Mutations in an antibody Fv designed against RsfS

The target is the ribosomal silencing factor RsfS from Eubacteriales.

Target sequence: MTSLELAKEAAKILDSKKGIDIQAIGVREVTTLADYFVIAAGGSGTQVKALADEVEFQFKQLGISPNHIEGHRSNTWILLDYGNVVVHVFLKETRDFYDLERLWQDGEQIDLSSVLE

Starting Fv, numbered sequentially along each chain: VH: QVQLVQSGAEVKKPGASVKVSCKASGYLVELYLIHWVRQAPGQGLEWMGRISLLLGTTKYAPRLQDRVTMTRDTSTSTVYMELSSLRSEDTAVYYCAREEGFSLAYWGQGTTVTVSS VL: DVVMTQSPLSLPVTLGQPASISCKSSQSLQLSKEYTLLNWFQQRPGQSPRRLIYWASNRASGVPDRFSGSGSGTDFTLKISRVEAEDVGVYYCMQVVHLPSTFGQGTRLEIK

The two are predicted to dock like this:
């Protein structure tokens, strides 16, 4: 499974659990951390955790384990590091604090129309 | 392990500039915001601003915004705070701190800047 | 700017007795129904500040359980159930919800 396919799969899983404002962004021109960021929001800390848990659960069924999970205790921002793909789940109120608008300008927006409902 | 290591003490004349560095370490450190806070002798803490290591975007305290510049070097995970047009009132200990979950979880050791004629 | 007002500014306490520090913010520190984003820091003489309490009531790692925080909205309290000699220092409340981020004036705790 390519990194792009994995990013699209993460987006699909987040959508299946009603993630808010789901985005996949190519970030090779922004950072060396990853090829893609997949970003979604939850309406509550409970939903943020549930979204992240579902991605981890479904990827485990595919034989894919994260290198690291960061912030899962806070539930205001949870990060799942899958190497070339990093999944970010934010509490919706926190997205403005992290300047995500600039990430859209500097990164490659990935068309998710084929994987989202 | 998270560490913030700052550059050494500085003595400056009024009207000069000072540039203090803060080298951050830790897992995925560039995804975290770094704040700068100063403390004049015998005084409380004053927030100066913050910078995203990832994006390089900044927010400054309004009363300092025309004299403060924050930059970063992603290859070394280092942020810099430069304060220009120094006055005796700028004599302080300058701290960097890493934000985690809307809190300043980790603090540097501090850098003493003395402004005297 | 959000004004953070601490009281008292000076707090002499007998060793082994409780201490209580108030912090009031000029605006709500609720990020959501779940999150109250008020922080408490301790600065011992000659040291960097260290985090004591985050999100109004959560103790940071390594902080003794004699420290507790409470409050919501605009009114917050830090309590020390039994003051020890090592608790001498200055205590600050802080918010990062509204920019610019702001600190209270500090409360100096001393053993009398």
């Amino acid at each position: 499974m390519t990194s792009l396919e994995l990013a699209k799969e993460a987006a699909k899983i987040l959508d299946s659990k009603k993630g808010i404002d789901i985005q996949a962004i190519g970030v090779r021109e922004v950072t060396t951390l990853a090829d893609y960021f997949v970003i979604a929001a939850g309406g509550s800390g409970t939903q943020v955790k549930a979204l992240a848990d579902e991605v981890e659960f479904q990827f485990k069924q595919l034989g894919i384990s994260p290198n690291h999970i960061e912030g899962h205790r806070s539930n205001t921002w949870i990060l799942l590091d899958y190497g070339n793909v990093v999944v970010h789940v934010f509490l919706k109120e926190t997205r403005d604090f992290y300047d995500l608008e600039r990430l859209w300008q500097d990164g490659e927006q990935i068309d998710l129309s084929s994987v989202l409902e | 392990q998270v560490q913030l290591v700052q550059s050494g003490a500085e003595v400056k004349k009024p009207g000069a500039s000072v540039k203090v560095s803060c080298k951050a370490s830790g897992y995925l450190v560039e995804l975290y915001l770094i704040h700068w806070v100063r403390q004049a002798p015998g005084q409380g803490l004053e927030w100066m601003g913050r910078i995203s290591l990832l994006l390089g975007t900044t927010k400054y305290a309004p009363r300092l915004q025309d004299r403060v510049t924050m930059t970063r070097d992603t290859s070394t995970s280092t942020v810099y705070m430069e304060l220009s047009s120094l006055r005796s009132e700028d004599t302080a200990v300058y701290y960097c701190a890493r934000e985690e979950g809307f809190s300043l979880a980790y603090w540097g050791q501090g850098t003493t800047v003395t402004v005297s004629s | 700017d959000v004004v953070m007002t601490q009281s008292p500014l000076s707090l002499p306490v007998t060793l082994g007795q409780p201490a209580s520090i108030s912090c009031k913010s000029s605006q709500s520190l609720q990020l959501s129904k779940e999150y109250t984003l008020l922080n408490w820091f301790q600065q011992r003489p000659g040291q960097s500040p260290r985090r004591l309490i985050y999100w109004a009531s959560n103790r940071a790692s390594g902080v003794p359980d004699r420290f507790s925080g409470s409050g919501s909205g605009t009114d917050f309290t830090l309590k020390i159930s039994r003051v020890e000699a090592e608790d001498v220092g200055v205590y600050y409340c802080m918010q990062v919800v509204h920019l610019p981020s702001t600190f209270g004036q500090g409360t100096r705790l001393e053993i009398k």

All structures and effects on binding described here come from computational prediction, and none has been measured in a laboratory.

The first variant combines heavy-chain Y32T with light-chain S32H and is predicted to impair binding. In the parent sequence, heavy-chain Tyr32 hydrogen-bonds to target Glu70 and rests against target Trp77, whereas light-chain Ser32 only grazes target Glu93. Threonine is probably too short to serve both partners of the tyrosine, but the variant cannot be placed reliably on the target, so its contacts are unknown.

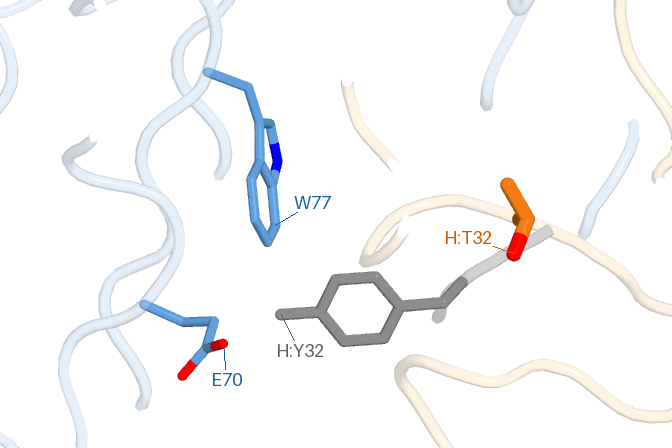
Heavy-chain Y32T beside target Glu70 and Trp77, with the old side chain in gray, the new one in orange and target residues in blue. The close-ups each come from a single predicted structure, whose polar contacts are dashed; the discussion ignores those that don't recur across predictions.

Heavy-chain Y32L with light-chain V97D is predicted to diminish binding greatly. Leucine is hydrophobic but cannot hydrogen-bond to target Glu70, and aspartate introduces a charge where light-chain Val97 lightly touched target Phe97. Either could be costly, and no dependable structure emerges to distinguish them.

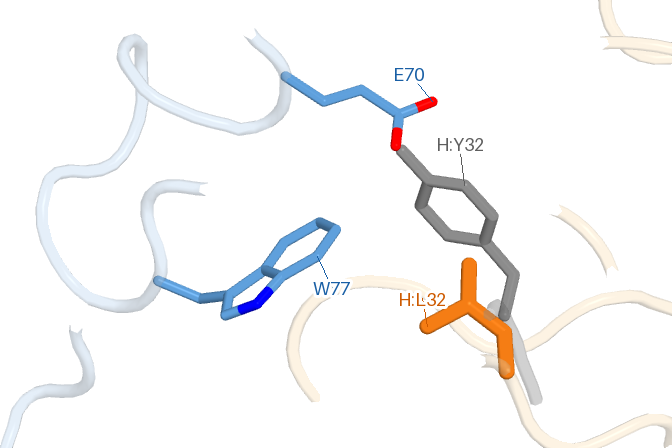
Heavy-chain Y32L with target Glu70 and Trp77.

Pairing heavy-chain R50V with light-chain E34Q is predicted to impair binding severely. Both original residues hydrogen-bond to the target backbone, Arg50 at Phe97 and Glu34 at Gly45. A valine side chain cannot form such a bond, while glutamine in principle can, although the modelled complex is too uncertain to show whether it does.

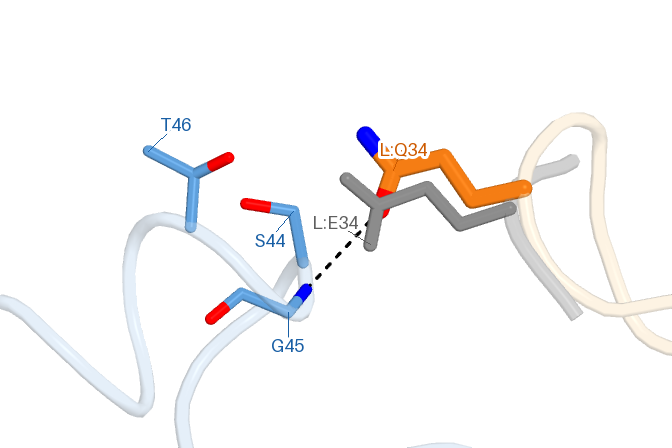
Light-chain E34Q with target Ser44, Gly45 and Thr46.

Heavy-chain Y32L returns alongside light-chain L31F, and the variant is predicted to diminish binding. Its placement is unresolved, but it lacks the hydroxyl that bonded to target Glu70 and has a ring where light-chain Leu31 lay against target Leu91 and Glu93. The penalty is smaller than when Y32L accompanies V97D, which suggests that the aspartate is the less tolerable partner.

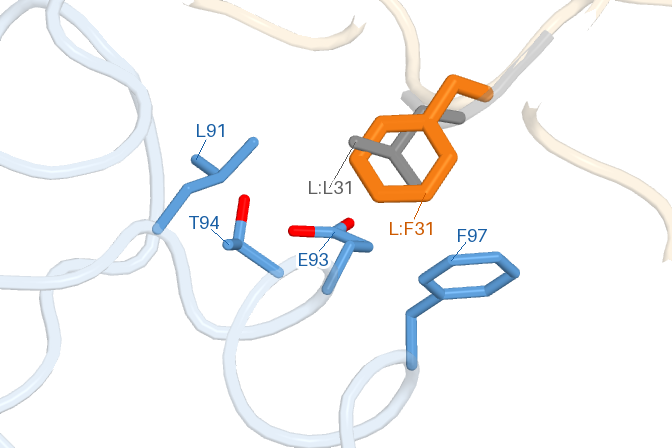
Light-chain L31F with target Leu91, Glu93, Thr94 and Phe97.

A variant carrying heavy-chain L31W and T57N is predicted to impair binding greatly. Heavy-chain Leu31 sits in a largely hydrophobic patch formed by target Leu33, Phe37, Trp77, Leu79 and His88, while heavy-chain Thr57 hydrogen-bonds to target Asp99 and contacts target Arg102. Tryptophan may be too large for the patch, and asparagine may misalign the bond, though there is no trustworthy pose against which to check either idea.

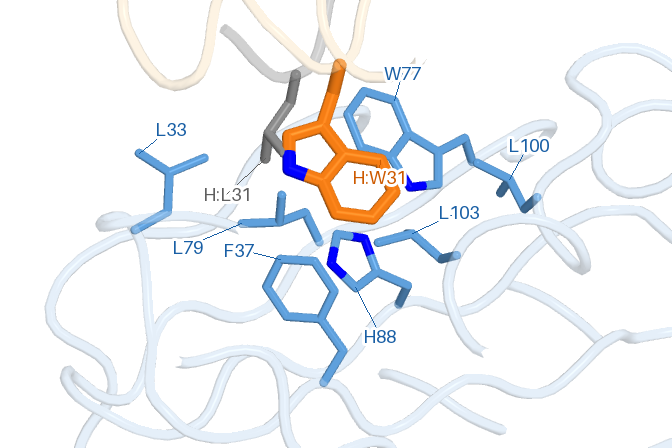
Heavy-chain L31W among target residues including Leu33, Phe37, Trp77, Leu79 and His88.

Together, heavy-chain Y27G and light-chain Y35R are predicted to diminish binding. Heavy-chain Tyr27 leans on target His68 and hydrogen-bonds to target Asp81. Light-chain Tyr35 covers target Gly45, Thr76 and Leu91 and bonds to the backbone of target Ser74. The new contacts are uncertain, but removing two aromatic rings plausibly sacrifices packing at both sites.

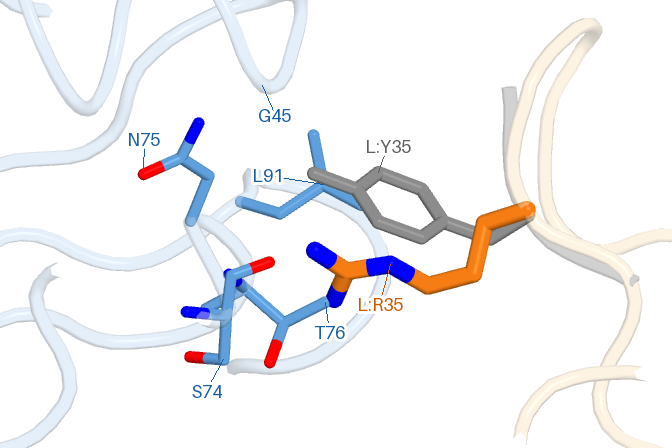
Light-chain Y35R, laid onto the parent's pose, with target Gly45, Ser74, Asn75, Thr76 and Leu91.

Heavy-chain F102M with light-chain Y35F is predicted to boost binding greatly, and this variant becomes the parent sequence. In CDR-H3, Met102 keeps the contact with target Phe97 but gives up that with target Thr94. Light-chain Phe35 loses the hydrogen bond to target Ser74, yet still covers target Gly45, Thr76 and Leu91 and now reaches Asn75.

Elsewhere, heavy-chain Arg50 gains a salt bridge with target Asp99, heavy-chain Leu54 meets target Val30, and heavy-chain Glu99 forms a hydrogen bond to target Tyr98. The benefit may therefore come from a better seating of the whole Fv, perhaps allowed by the flexible methionine or the missing hydroxyl. Neither mutation can be credited alone.

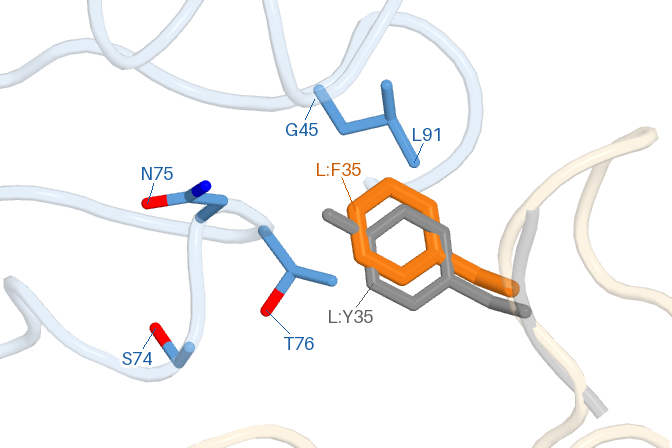
Light-chain Y35F with target Gly45, Ser74, Asn75, Thr76 and Leu91.

On this new parent sequence, heavy-chain E99F with light-chain V97R is predicted to impair binding. Heavy-chain Glu99 lay against target Phe97 and Tyr98 and hydrogen-bonded to the latter, whereas phenylalanine merely brushes them. Light-chain Arg97 makes only marginal contact with target Phe97, where valine had no lasting partner. The Fv also shifts, parting heavy-chain Glu30, Tyr32 and Leu33 from target Leu33, Glu70 and Phe97, respectively. Aromatic neighbours on the target thus do not guarantee that an added ring will pack well.

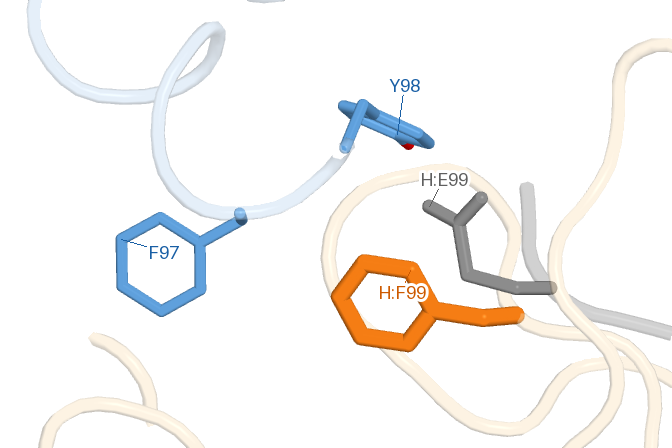
Heavy-chain E99F with target Phe97 and Tyr98.

The heavy-chain mutations L33V and E99L are predicted to diminish binding sharply. Both parent residues press against target Phe97 and Tyr98. Valine has a shorter reach, and leucine cannot accept the hydrogen bond from Tyr98, so the hold on this aromatic pair probably loosens. This is inferred from the parent, as the variant has no well-defined pose.

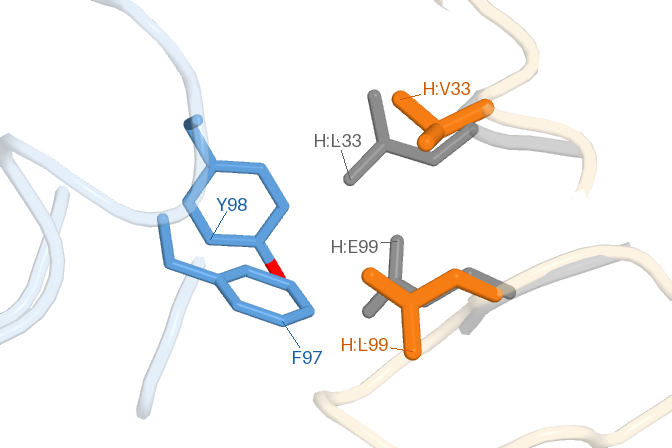
Heavy-chain L33V and E99L, laid onto the parent's pose, with target Phe97 and Tyr98.

Introducing heavy-chain L54R and light-chain S32R is predicted to impair binding severely. Heavy-chain Leu54 fits against target Val30 and Thr31, and light-chain Ser32 skims target Leu91 and Glu93. A long, charged side chain may be hard to accommodate at either site, but where the arginines would lie remains unclear.

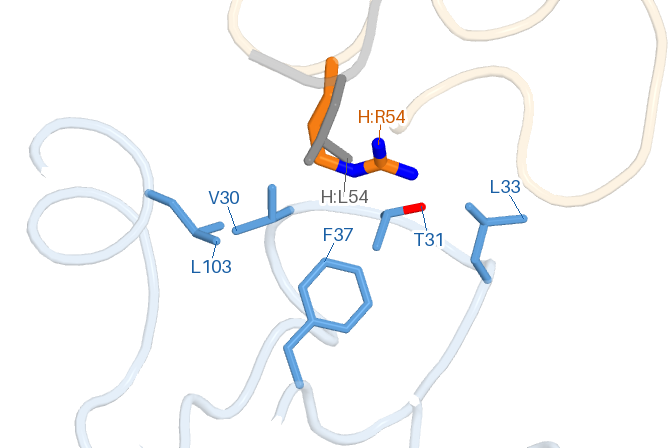
Heavy-chain L54R, laid onto the parent's pose, with target Val30, Thr31, Leu33, Phe37 and Leu103.

With heavy-chain E30V and E99V, the next variant is predicted to diminish binding greatly. Heavy-chain Glu30 hydrogen-bonds to target Thr31 and lies along target Leu33, much as heavy-chain Glu99 both bonds to and contacts target Tyr98. No reliable complex is obtained, but valine can supply neither hydrogen bond, which is a likely source of the penalty.

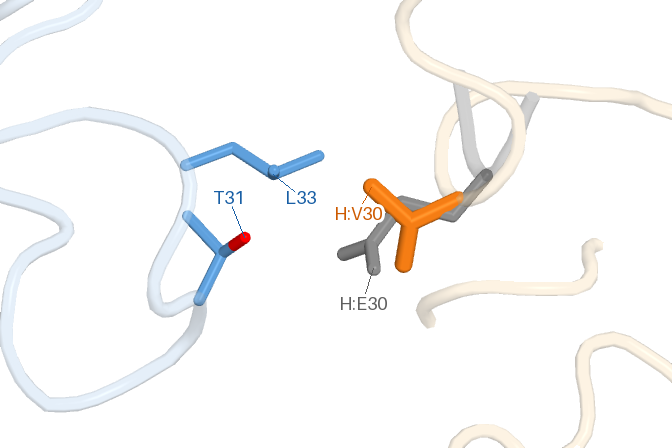
Heavy-chain E30V with target Thr31 and Leu33.

Heavy-chain E30D combined with light-chain L31E is predicted to impair binding strongly. Asp30 still touches target Leu33 but loses the bond to target Thr31, presumably because it is one methylene shorter. Light-chain Leu31 packed against target Leu91 and Glu93, whereas its replacement hardly reaches Glu93, whose like charge may repel it. The two effects cannot be separated, but conserving a charge evidently need not conserve a hydrogen bond.

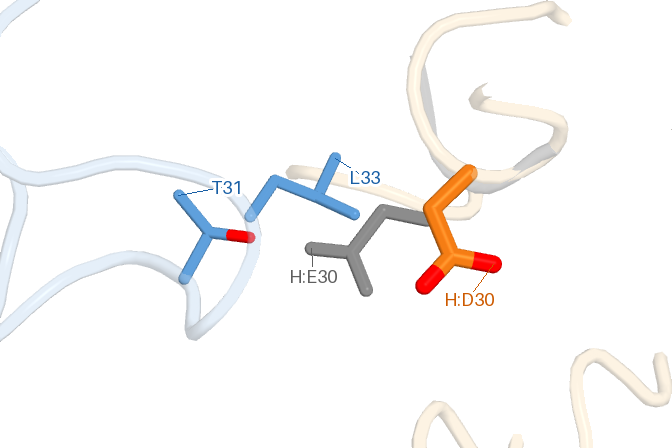
Heavy-chain E30D with target Thr31 and Leu33.

The pair of heavy-chain L31Y and light-chain L31N is predicted to diminish binding greatly. The heavy-chain leucine nestles against target Leu33, Phe37 and Trp77, and the light-chain leucine against target Leu91 and Glu93. Tyrosine may crowd the first site, as proposed for tryptophan, and asparagine offers less nonpolar surface to the second. The variant's orientation is too uncertain to confirm either.

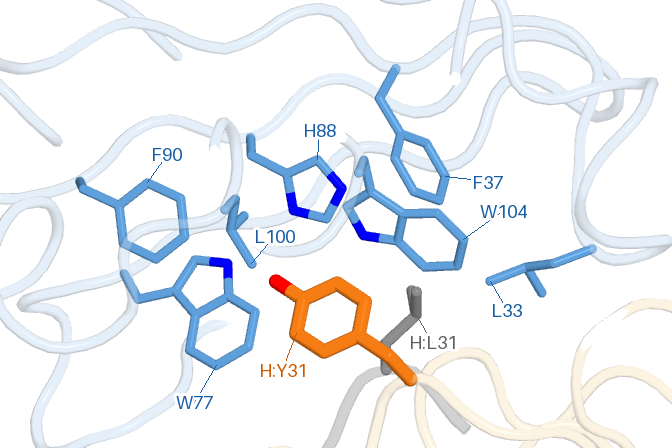
Heavy-chain L31Y among target residues including Leu33, Phe37, Trp77 and His88.

Light-chain W55L and N58D, both in CDR-L2, are predicted to improve binding and are carried into the parent sequence. Trp55 spanned target Arg73, Ser74 and Thr76, while leucine touches only Ser74. Position 58 has no persistent target contact before or after. Heavy-chain Met102 gains contact with target Thr94, and heavy-chain Leu55 loses contact with target Asp99. These changes do not readily explain the gain.

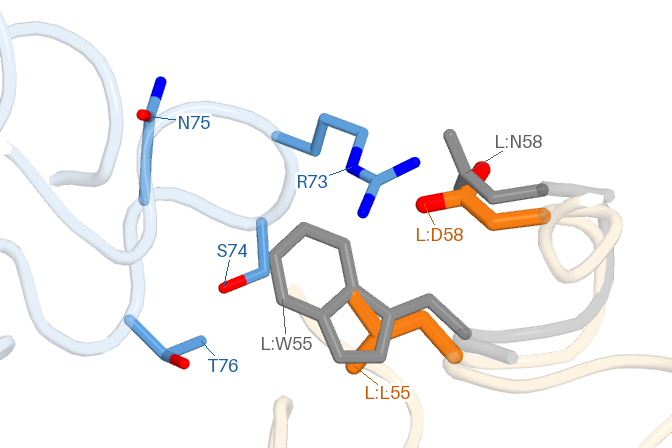
Light-chain W55L and N58D with target Arg73, Ser74, Asn75 and Thr76.

Heavy-chain L31I with light-chain F35H is predicted to leave binding about unchanged, and the parent sequence is retained. Heavy-chain Ile31 keeps target Trp77 but loses Leu33, Phe37 and Leu79. Light-chain His35 stays on target Thr76 and Leu91, leaves Gly45 and restores the hydrogen bond to the Ser74 backbone. Heavy-chain Leu55 regains target Asp99, while heavy-chain Met102 and light-chain Ser32 lose target Thr94 and Glu93, respectively. Gains may offset losses, or both mutations may be mild because they roughly preserve size.

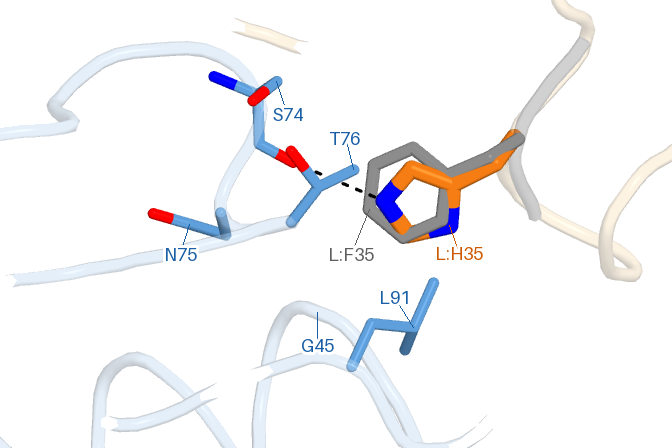
Light-chain F35H with target Gly45, Ser74, Asn75, Thr76 and Leu91.

A variant with heavy-chain L54Q and K59R is predicted to impair binding severely. Gln54 makes no stable contact in place of the leucine's packing on target Val30 and Thr31. Lys59 only just reached target Asp96 and Asp99, whereas Arg59 forms a salt bridge with target Glu29 and bonds to the backbone of target Arg28, close to that residue's positive charge. These contacts belong to a different pose of the Fv and apparently do not compensate for leaving the original arrangement.

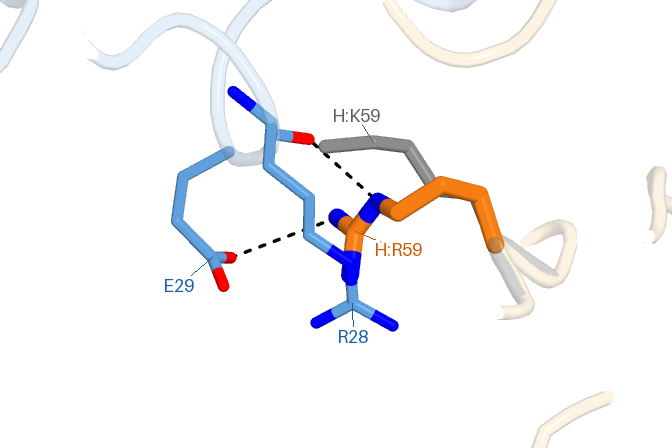
Heavy-chain K59R, with the parent laid onto the new pose, beside target Arg28 and Glu29.

The best design overall carries heavy-chain F102M and light-chain Y35F, W55L and N58D. It is predicted to bind far better than the starting Fv, and its interface is modelled with moderate confidence.

Final Fv: VH: QVQLVQSGAEVKKPGASVKVSCKASGYLVELYLIHWVRQAPGQGLEWMGRISLLLGTTKYAPRLQDRVTMTRDTSTSTVYMELSSLRSEDTAVYYCAREEGMSLAYWGQGTTVTVSS VL: DVVMTQSPLSLPVTLGQPASISCKSSQSLQLSKEFTLLNWFQQRPGQSPRRLIYLASDRASGVPDRFSGSGSGTDFTLKISRVEAEDVGVYYCMQVVHLPSTFGQGTRLEIK

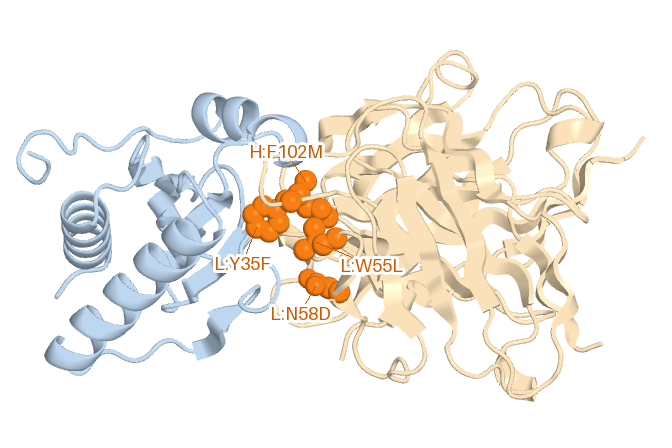
The final complex, with the target in pale blue, the binder in pale orange and side chains that differ from the start as orange spheres.

The predictions favor a binder that meets RsfS with moderately sized hydrophobic side chains and well-placed polar groups, although the pairing of mutations makes each individual preference an inference. Heavy-chain position 31 suits leucine, or possibly isoleucine, at the patch around target Trp77. Heavy-chain Leu33 and Met102 cover target Phe97, and heavy-chain Leu54 covers target Val30 and Thr31. In the light chain, the favored residues are a ring at position 35 against target Thr76 and Leu91, leucine at position 31, and Leu55 together with Asp58.

The favored polar contacts join heavy-chain Tyr27 to target Asp81, heavy-chain Glu30 to target Thr31, heavy-chain Tyr32 to target Glu70, heavy-chain Arg50 and Thr57 to target Asp99, heavy-chain Glu99 to target Tyr98, and light-chain Glu34 to the backbone of target Gly45. The hydrogen bond to target Ser74 appears dispensable. The predictions disfavor shortening these heavy-chain polar residues or making them nonpolar, placing large aromatics at heavy-chain position 31, and putting polar or charged side chains at heavy-chain position 54 or light-chain position 31.